# Side-chain choices in a minibinder against a Streptomyces barrel protein

The starting design is a 94-residue minibinder that lays one of its β-strands alongside a strand of its target, an allene oxide cyclase barrel-like domain-containing protein from Streptomyces. Every verdict on binding here comes from a prediction, and the structures too are computed rather than measured.

Target sequence: MSDVGGRSCQVIHVESEELTTQCLITIELERGSLTMQSLWSGRTSSLDMAVTGGTGVYGNARGTARYWDIATPDERLRAEILR

Starting binder: MRRAFRRLIRHAREVARRLGGRLYTREEPDALVAIIRAERVTIEMYLRRDRFIVEINWHGGPGRSSYAALALEGDMLHVEIYAEGLLFPFSFRV

The two are predicted to dock like this:
């Protein structure tokens, strides 16, 4: 199973030329699913996401994810979990 | 931490094999690092005393999705990496 899941974003703030978008992302994985939330300012090249939960083996998932250079050839993801 | 790293390495080797890449390791002052280098993606996994980190660097063109899921259940770390359209689920004691 390689389905990635769904995504929903909405603009929650506009100031001058800058938009702030809130996204809720659910990712379907082999052993469960993961839910993350983020805020994104339209001009930044990075996105911080909080892991809010999941299903299956990820039922108590927590942690953070950060993406850099989104939608470019150099896109990078960092996911981490504290003990 | 070295025993947990040996467990991680077994899984990392399989990930590298399935991606057609190579596995490298590096020791840093605060971390033991497994690095998988494949044609279009590099995956780095940092085992630190206080955290576990997965970094995925995509270098094969725009629009490619990568994800990593991490969950800690007691001292068992559950990992699932999505890269190159493939899923790599594994778990190991930290």
């Amino acid at each position: 199973m390689s389905d990635v899941g769904g995504r929903s974003c909405q603009v929650i703030h506009v100031e001058s030329e800058e938009l702030t978008t809130q996204c809720l992302i659910t990712i379907e994985l082999e052993r469960g699913s993961l839910t993350m939330q983020s805020l994104w300012s339209g001009r930044t090249s990075s996105l911080d996401m909080a892991v809010t939960g999941g299903t299956g083996v990820y039922g108590n998932a927590r942690g953070t994810a950060r993406y850099w250079d989104i939608a470019t050839p150099d896109e990078r993801l960092r996911a981490e979990i504290l003990r | 931490m070295r025993r947990a790293f040996r467990r991680l390495i077994r899984h990392a080797r399989e990930v590298a094999r399935r991606l057609g890449g190579r596995l490298y390791t590096r020791e840093e002052p605060d971390a033991l690092v497994a690095i998988i280098r494949a044609e279009r993606v590099t995956i780095e996994m940092y085992l630190r005393r206080d955290r576990f980190i997965v970094e995925i660097n995509w270098h094969g063109g725009p629009g490619r999705s990568s994800y990593a899921a991490l969950a800690l259940e007691g001292d068992m770390l559950h990992v699932e990496i999505y890269a190159e359209g493939l899923l790599f689920p594994f778990s190991f004691r930290v």

Binder residues 50–58, the pairing strand, make backbone hydrogen bonds with target residues 75–83. The binder's next strand, around A69, covers a hydrophobic patch that includes target I27, L34, Y58 and A61. Farther along, binder E80 and its neighbours meet the target loop carrying E30 and R31. All mutations are in the binder, and each trial builds on the running best, initially this design.

## The strands and the loop between them

Trial 1 is F52→M, at a pairing-strand residue whose backbone hydrogen-bonds to target I81. The mutation is a predicted loss for binding. The complex can no longer be modelled reliably. Methionine could make the same backbone bond, so that contact does not explain the result, though the ring may help support the strand.

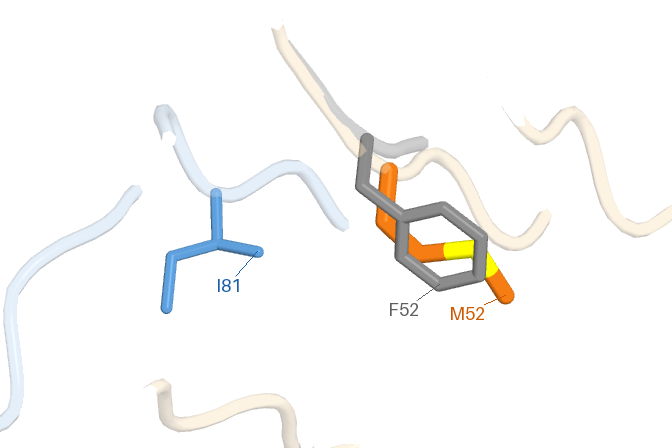
F52→M beside target I81, with the old side chain gray, the new one orange and the target blue. Dashes in these pictures mark polar contacts in a single prediction; the text follows the consensus of the predictions, so the two can differ.

Trial 2, A69→F, changes an alanine that rests against target L34 and Y58. In terms of predicted binding, it is a step backward from the running best. No dependable placement emerges, plausibly because a phenyl ring overfills the space that held a methyl group.

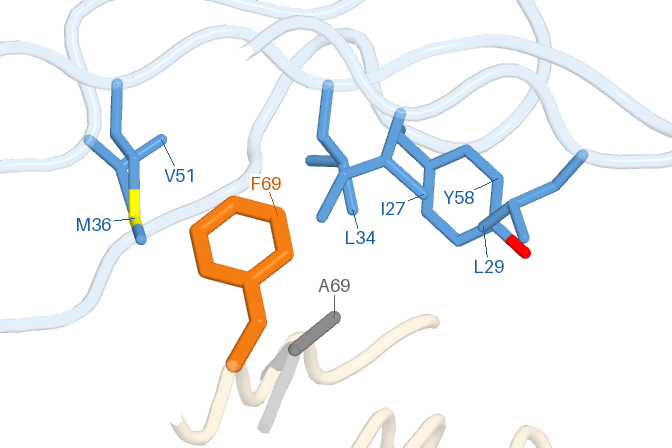
A69→F among target I27, L29, L34, M36, V51 and Y58.

Trial 3 is P62→R, at a loop proline that only grazes target A71. The binder with this mutation is predicted to match the running best, and proline stays. The arginine finds no lasting partner, which probably explains why so different a side chain matters so little.

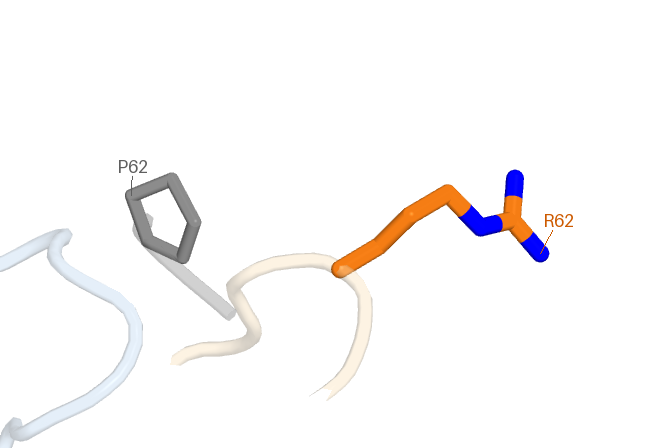
P62→R, with the old binder overlaid on the new pose and no target residue near enough to draw.

Trial 4, H78→L, replaces a histidine in light contact with target R31, V57 and Y58. This variant is expected to lose affinity. Its position on the target becomes uncertain. Leucine's side chain cannot hydrogen-bond, which may be a drawback at this partly polar spot.

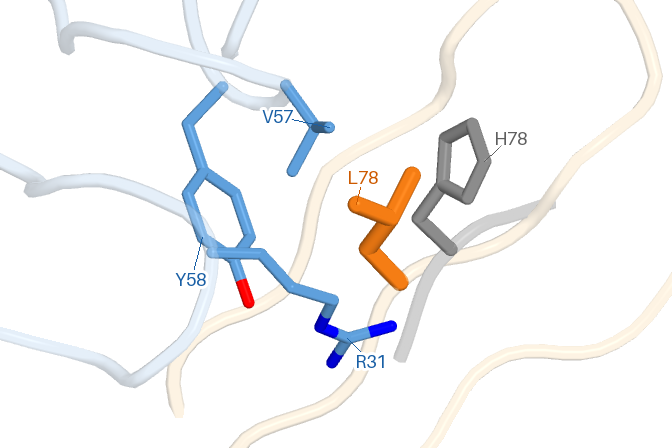
H78→L near target R31, V57 and Y58.

## The pairing strand and its ends

Trial 5 is W58→R, where the tryptophan holds target E75 through a backbone hydrogen bond. The resulting binder is a stronger predicted hit than the running best, so R58 is carried forward. Arginine keeps that bond, lies against target P73 and E75, and hydrogen-bonds to the backbone of target T72. Binder G60 also gains a backbone bond to target P73, binder R64 a salt bridge to target D3, and binder S65 a hydrogen bond to target E75. A flexible, positive donor likely suits this acidic target loop and helps the adjoining binder loop settle.

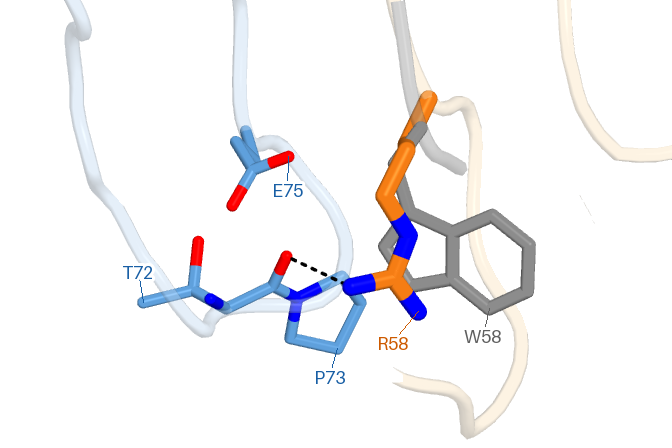
W58→R with target T72, P73 and E75.

Trial 6, V94→M, alters the binder's last residue, which leans on target R83. It is modelled as binding-neutral and is not kept. Methionine touches the same arginine, suggesting that extra length offers little at the chain end.

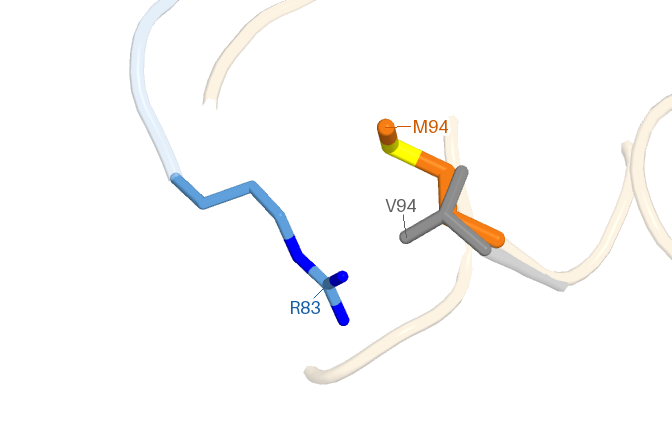
V94→M beside target R83.

Trial 7 is E55→D, shortening a glutamate that lies along target R78 and forms a salt bridge with it. For predicted binding, this is neither a gain nor a loss relative to the running best, so E55 remains. Aspartate bridges both target R76 and R78 but gives up the packing, and the two effects may cancel.

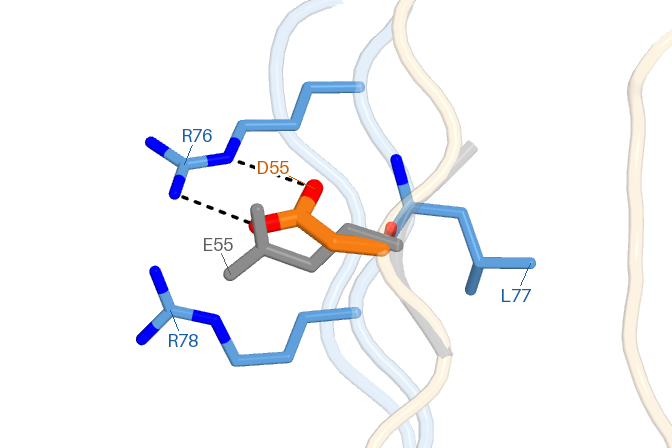
E55→D with target R76, L77 and R78.

Trial 8 combines D50→F and R51→A. Binder D50 makes a backbone bond to target R83, while R51 forms a salt bridge with target E80 and touches target L82. The double mutant is predicted to match the running best and is set aside. F50 preserves the backbone bond, A51 hardly reaches the target, and binder R49 gains a backbone hydrogen bond to target R83. This end may depend more on backbone than on side chains, although the mutations could offset each other.

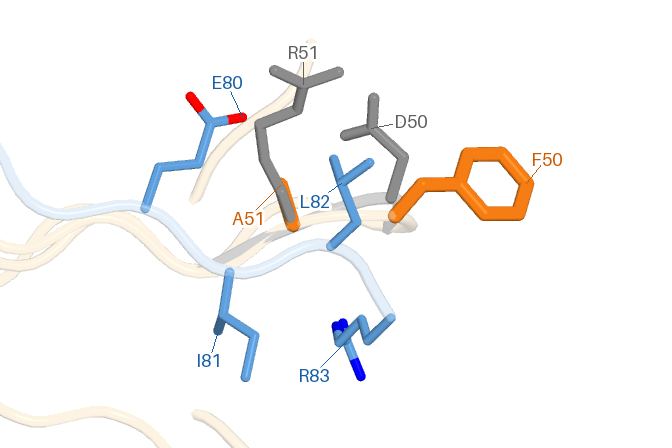
D50→F and R51→A along target E80, I81, L82 and R83.

## The hydrophobic patch and its edges

Trial 9, S65→L, replaces a serine that hydrogen-bonds to target E75. The variant keeps its computed affinity and is not adopted. Leucine settles against target Y67 and I70, and binder S66 picks up a bond to target E75, but binder R64 loses its salt bridge. It looks like an even trade of polar for hydrophobic contact.

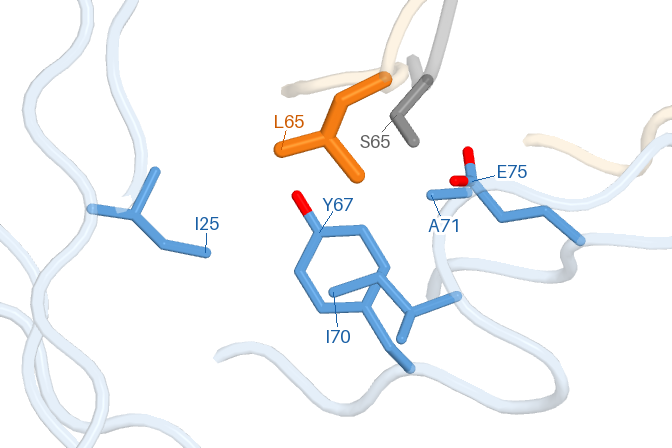
S65→L among target I25, Y67, I70, A71 and E75.

Trial 10 pairs E55→D with A69→W, changing the glutamate at target R78 and the alanine against target L34 and Y58. This binder is a weaker predicted hit than the running best. D55 retains the salt bridge, and W69 touches target L34, Y58 and A61. However, binder A71 loses target Y58, binder H78 loses target V57, and binder R64 loses target D3. Since E55→D alone is neutral, tryptophan is the likely cause. As with phenylalanine here, its bulk seems to push the surfaces apart.

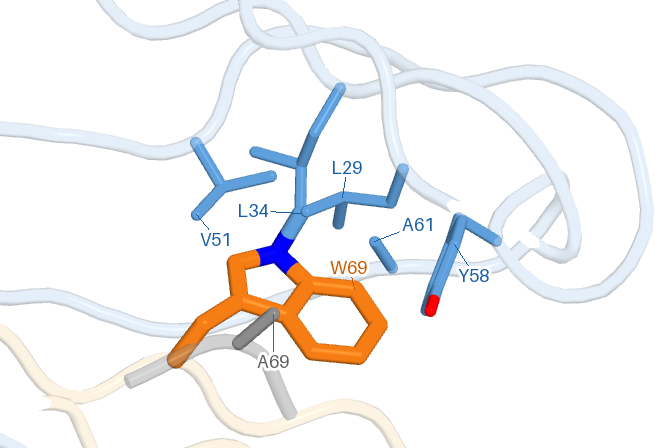
A69→W among target L29, L34, V51, Y58 and A61.

Trial 11 makes Y67→L and L72→F. In the running best, binder Y67 contacts target V4 and I27, and L72 contacts target R83. The pair is binding-neutral in the prediction, and neither is retained. L67 holds only target I27, whereas F72 spreads across target I81, L82 and R83. Contact lost at one end of the strand may be repaid at the other.

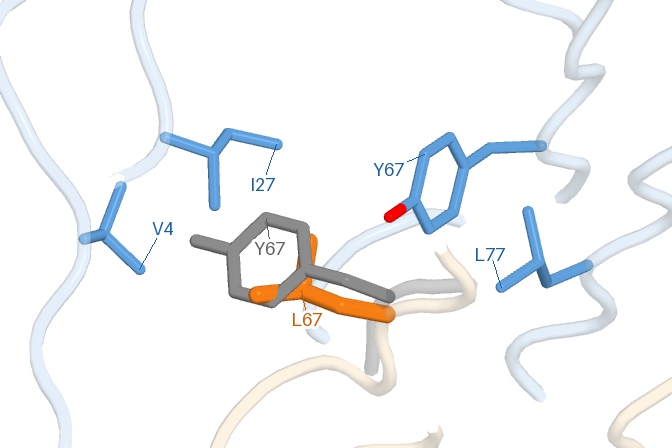
Binder Y67→L with target V4, I27, Y67 and L77.

Trial 12 combines G60→D and A68→L. The glycine makes a backbone bond to target P73, and the alanine just brushes target L34, L77 and A79. In terms of predicted binding, this is a large step backward from the running best. No credible complex remains. The loop may need glycine's flexibility, or leucine may crowd the interface, but the trial cannot separate the two.

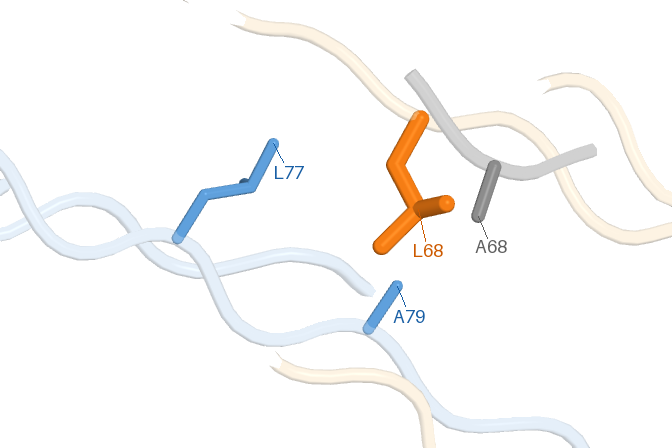
A68→L beside target L77 and A79.

## Around target L29, R31 and Y58

Trial 13 is H78→Q, at a histidine that now rests on target V57. The binder with glutamine is expected to match the running best, so histidine stays. Q78 hydrogen-bonds to target R31 as binder S91 loses its own bond to that residue. Together with H78→L, this hints that polarity suits the position, though the two trials have different backgrounds.

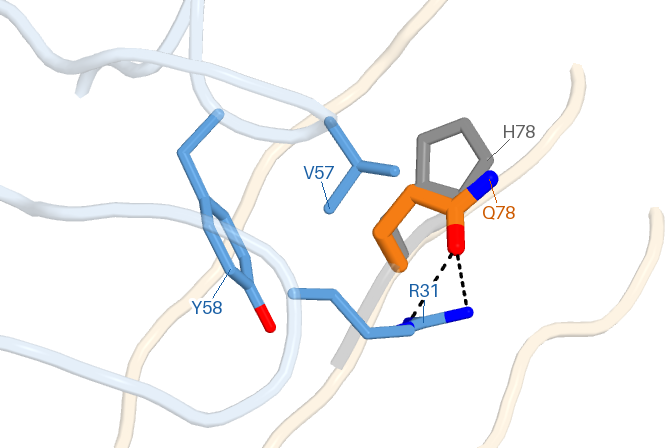
H78→Q near target R31, V57 and Y58.

Trial 14 makes L72→Y and E80→D. Binder L72 touches target R83. Binder E80 contacts target L29, E30 and Y58, hydrogen-bonding to that tyrosine and the loop backbone, with its negative charge close to that of E30. The variant gains predicted affinity, and both mutations are carried forward. Y72 covers target I81, L82 and R83. D80 still engages target L29 and Y58, forms a salt bridge with target R31, and no longer crowds target E30. Better charge placement and broader aromatic contact could both contribute, as neither mutation is tested alone.

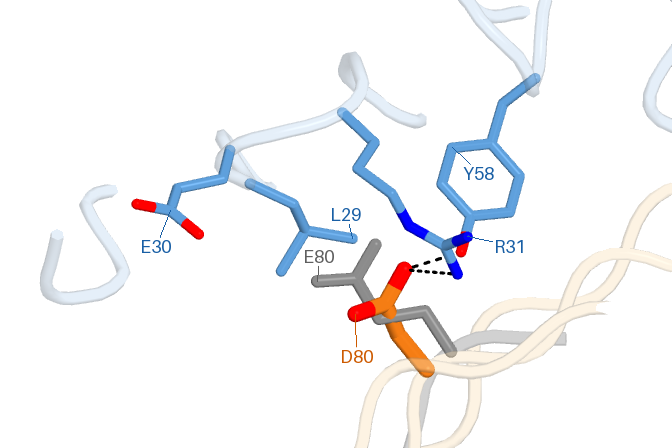
Binder E80→D with target L29, E30, R31 and Y58.

Trial 15 combines N57→A, at a residue lying against target R76, with D80→Q, at the aspartate engaging target L29, R31 and Y58. The result is a weaker predicted hit than the running best. A57 still touches target R76, but Q80 keeps only target L29, and binder V79, F90 and S91 all lose hydrogen bonds to target R31. The acid may organize that network, although a cost from N57→A cannot be excluded.

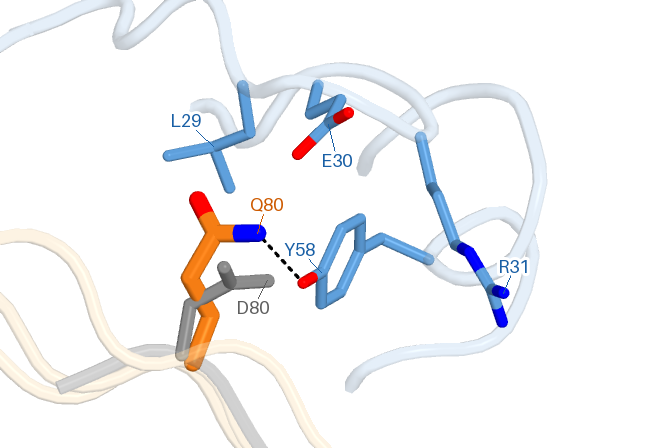
D80→Q with target L29, E30, R31 and Y58.

Trial 16, Y82→I, replaces a tyrosine that has no consistent target contact in the running best. The mutation is a predicted gain for binding and is kept. Isoleucine nestles against target V4 and L29, while binder A69 and H78 gain contacts with target Y58, and binder Y67 trades target L29 for I25. A compact, branched hydrophobe probably fits this aliphatic surface better than a long phenol.

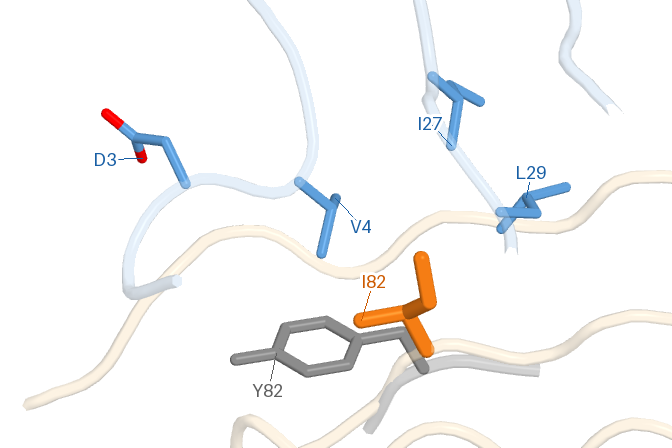
Y82→I with target D3, V4, I27 and L29.

## The whole interface

The overall best carries W58→R, L72→Y, E80→D and Y82→I, and is predicted to bind far better than the start, with a confidently modelled interface.

Final binder: MRRAFRRLIRHAREVARRLGGRLYTREEPDALVAIIRAERVTIEMYLRRDRFIVEINRHGGPGRSSYAALAYEGDMLHVDIIAEGLLFPFSFRV

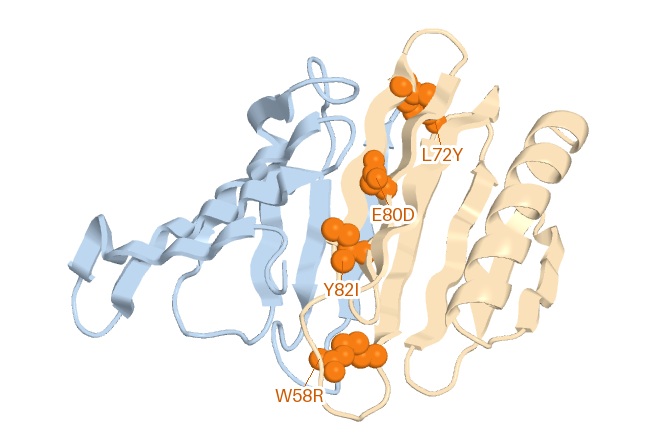
The final complex, with the target pale blue, the binder pale orange and side chains that differ from the start as orange spheres.

The predictions favor a binder whose residues 50–58 pair with the target's last strand, with phenylalanine at 52 and arginine at 58 facing the target's acidic loop. Either acid serves at binder position 55. Over the hydrophobic surface, they favor a small alanine at binder 69 and isoleucine at 82. Aspartate at binder 80, near target R31 and Y58, is favored together with tyrosine at 72. Binder positions 50, 51, 62, 65 and 94 tolerate the changes tried.

They disfavor methionine at binder 52, aromatic bulk at 69 and leucine at 78, along with the pair N57→A and D80→Q and, most strongly, the pair G60→D and A68→L.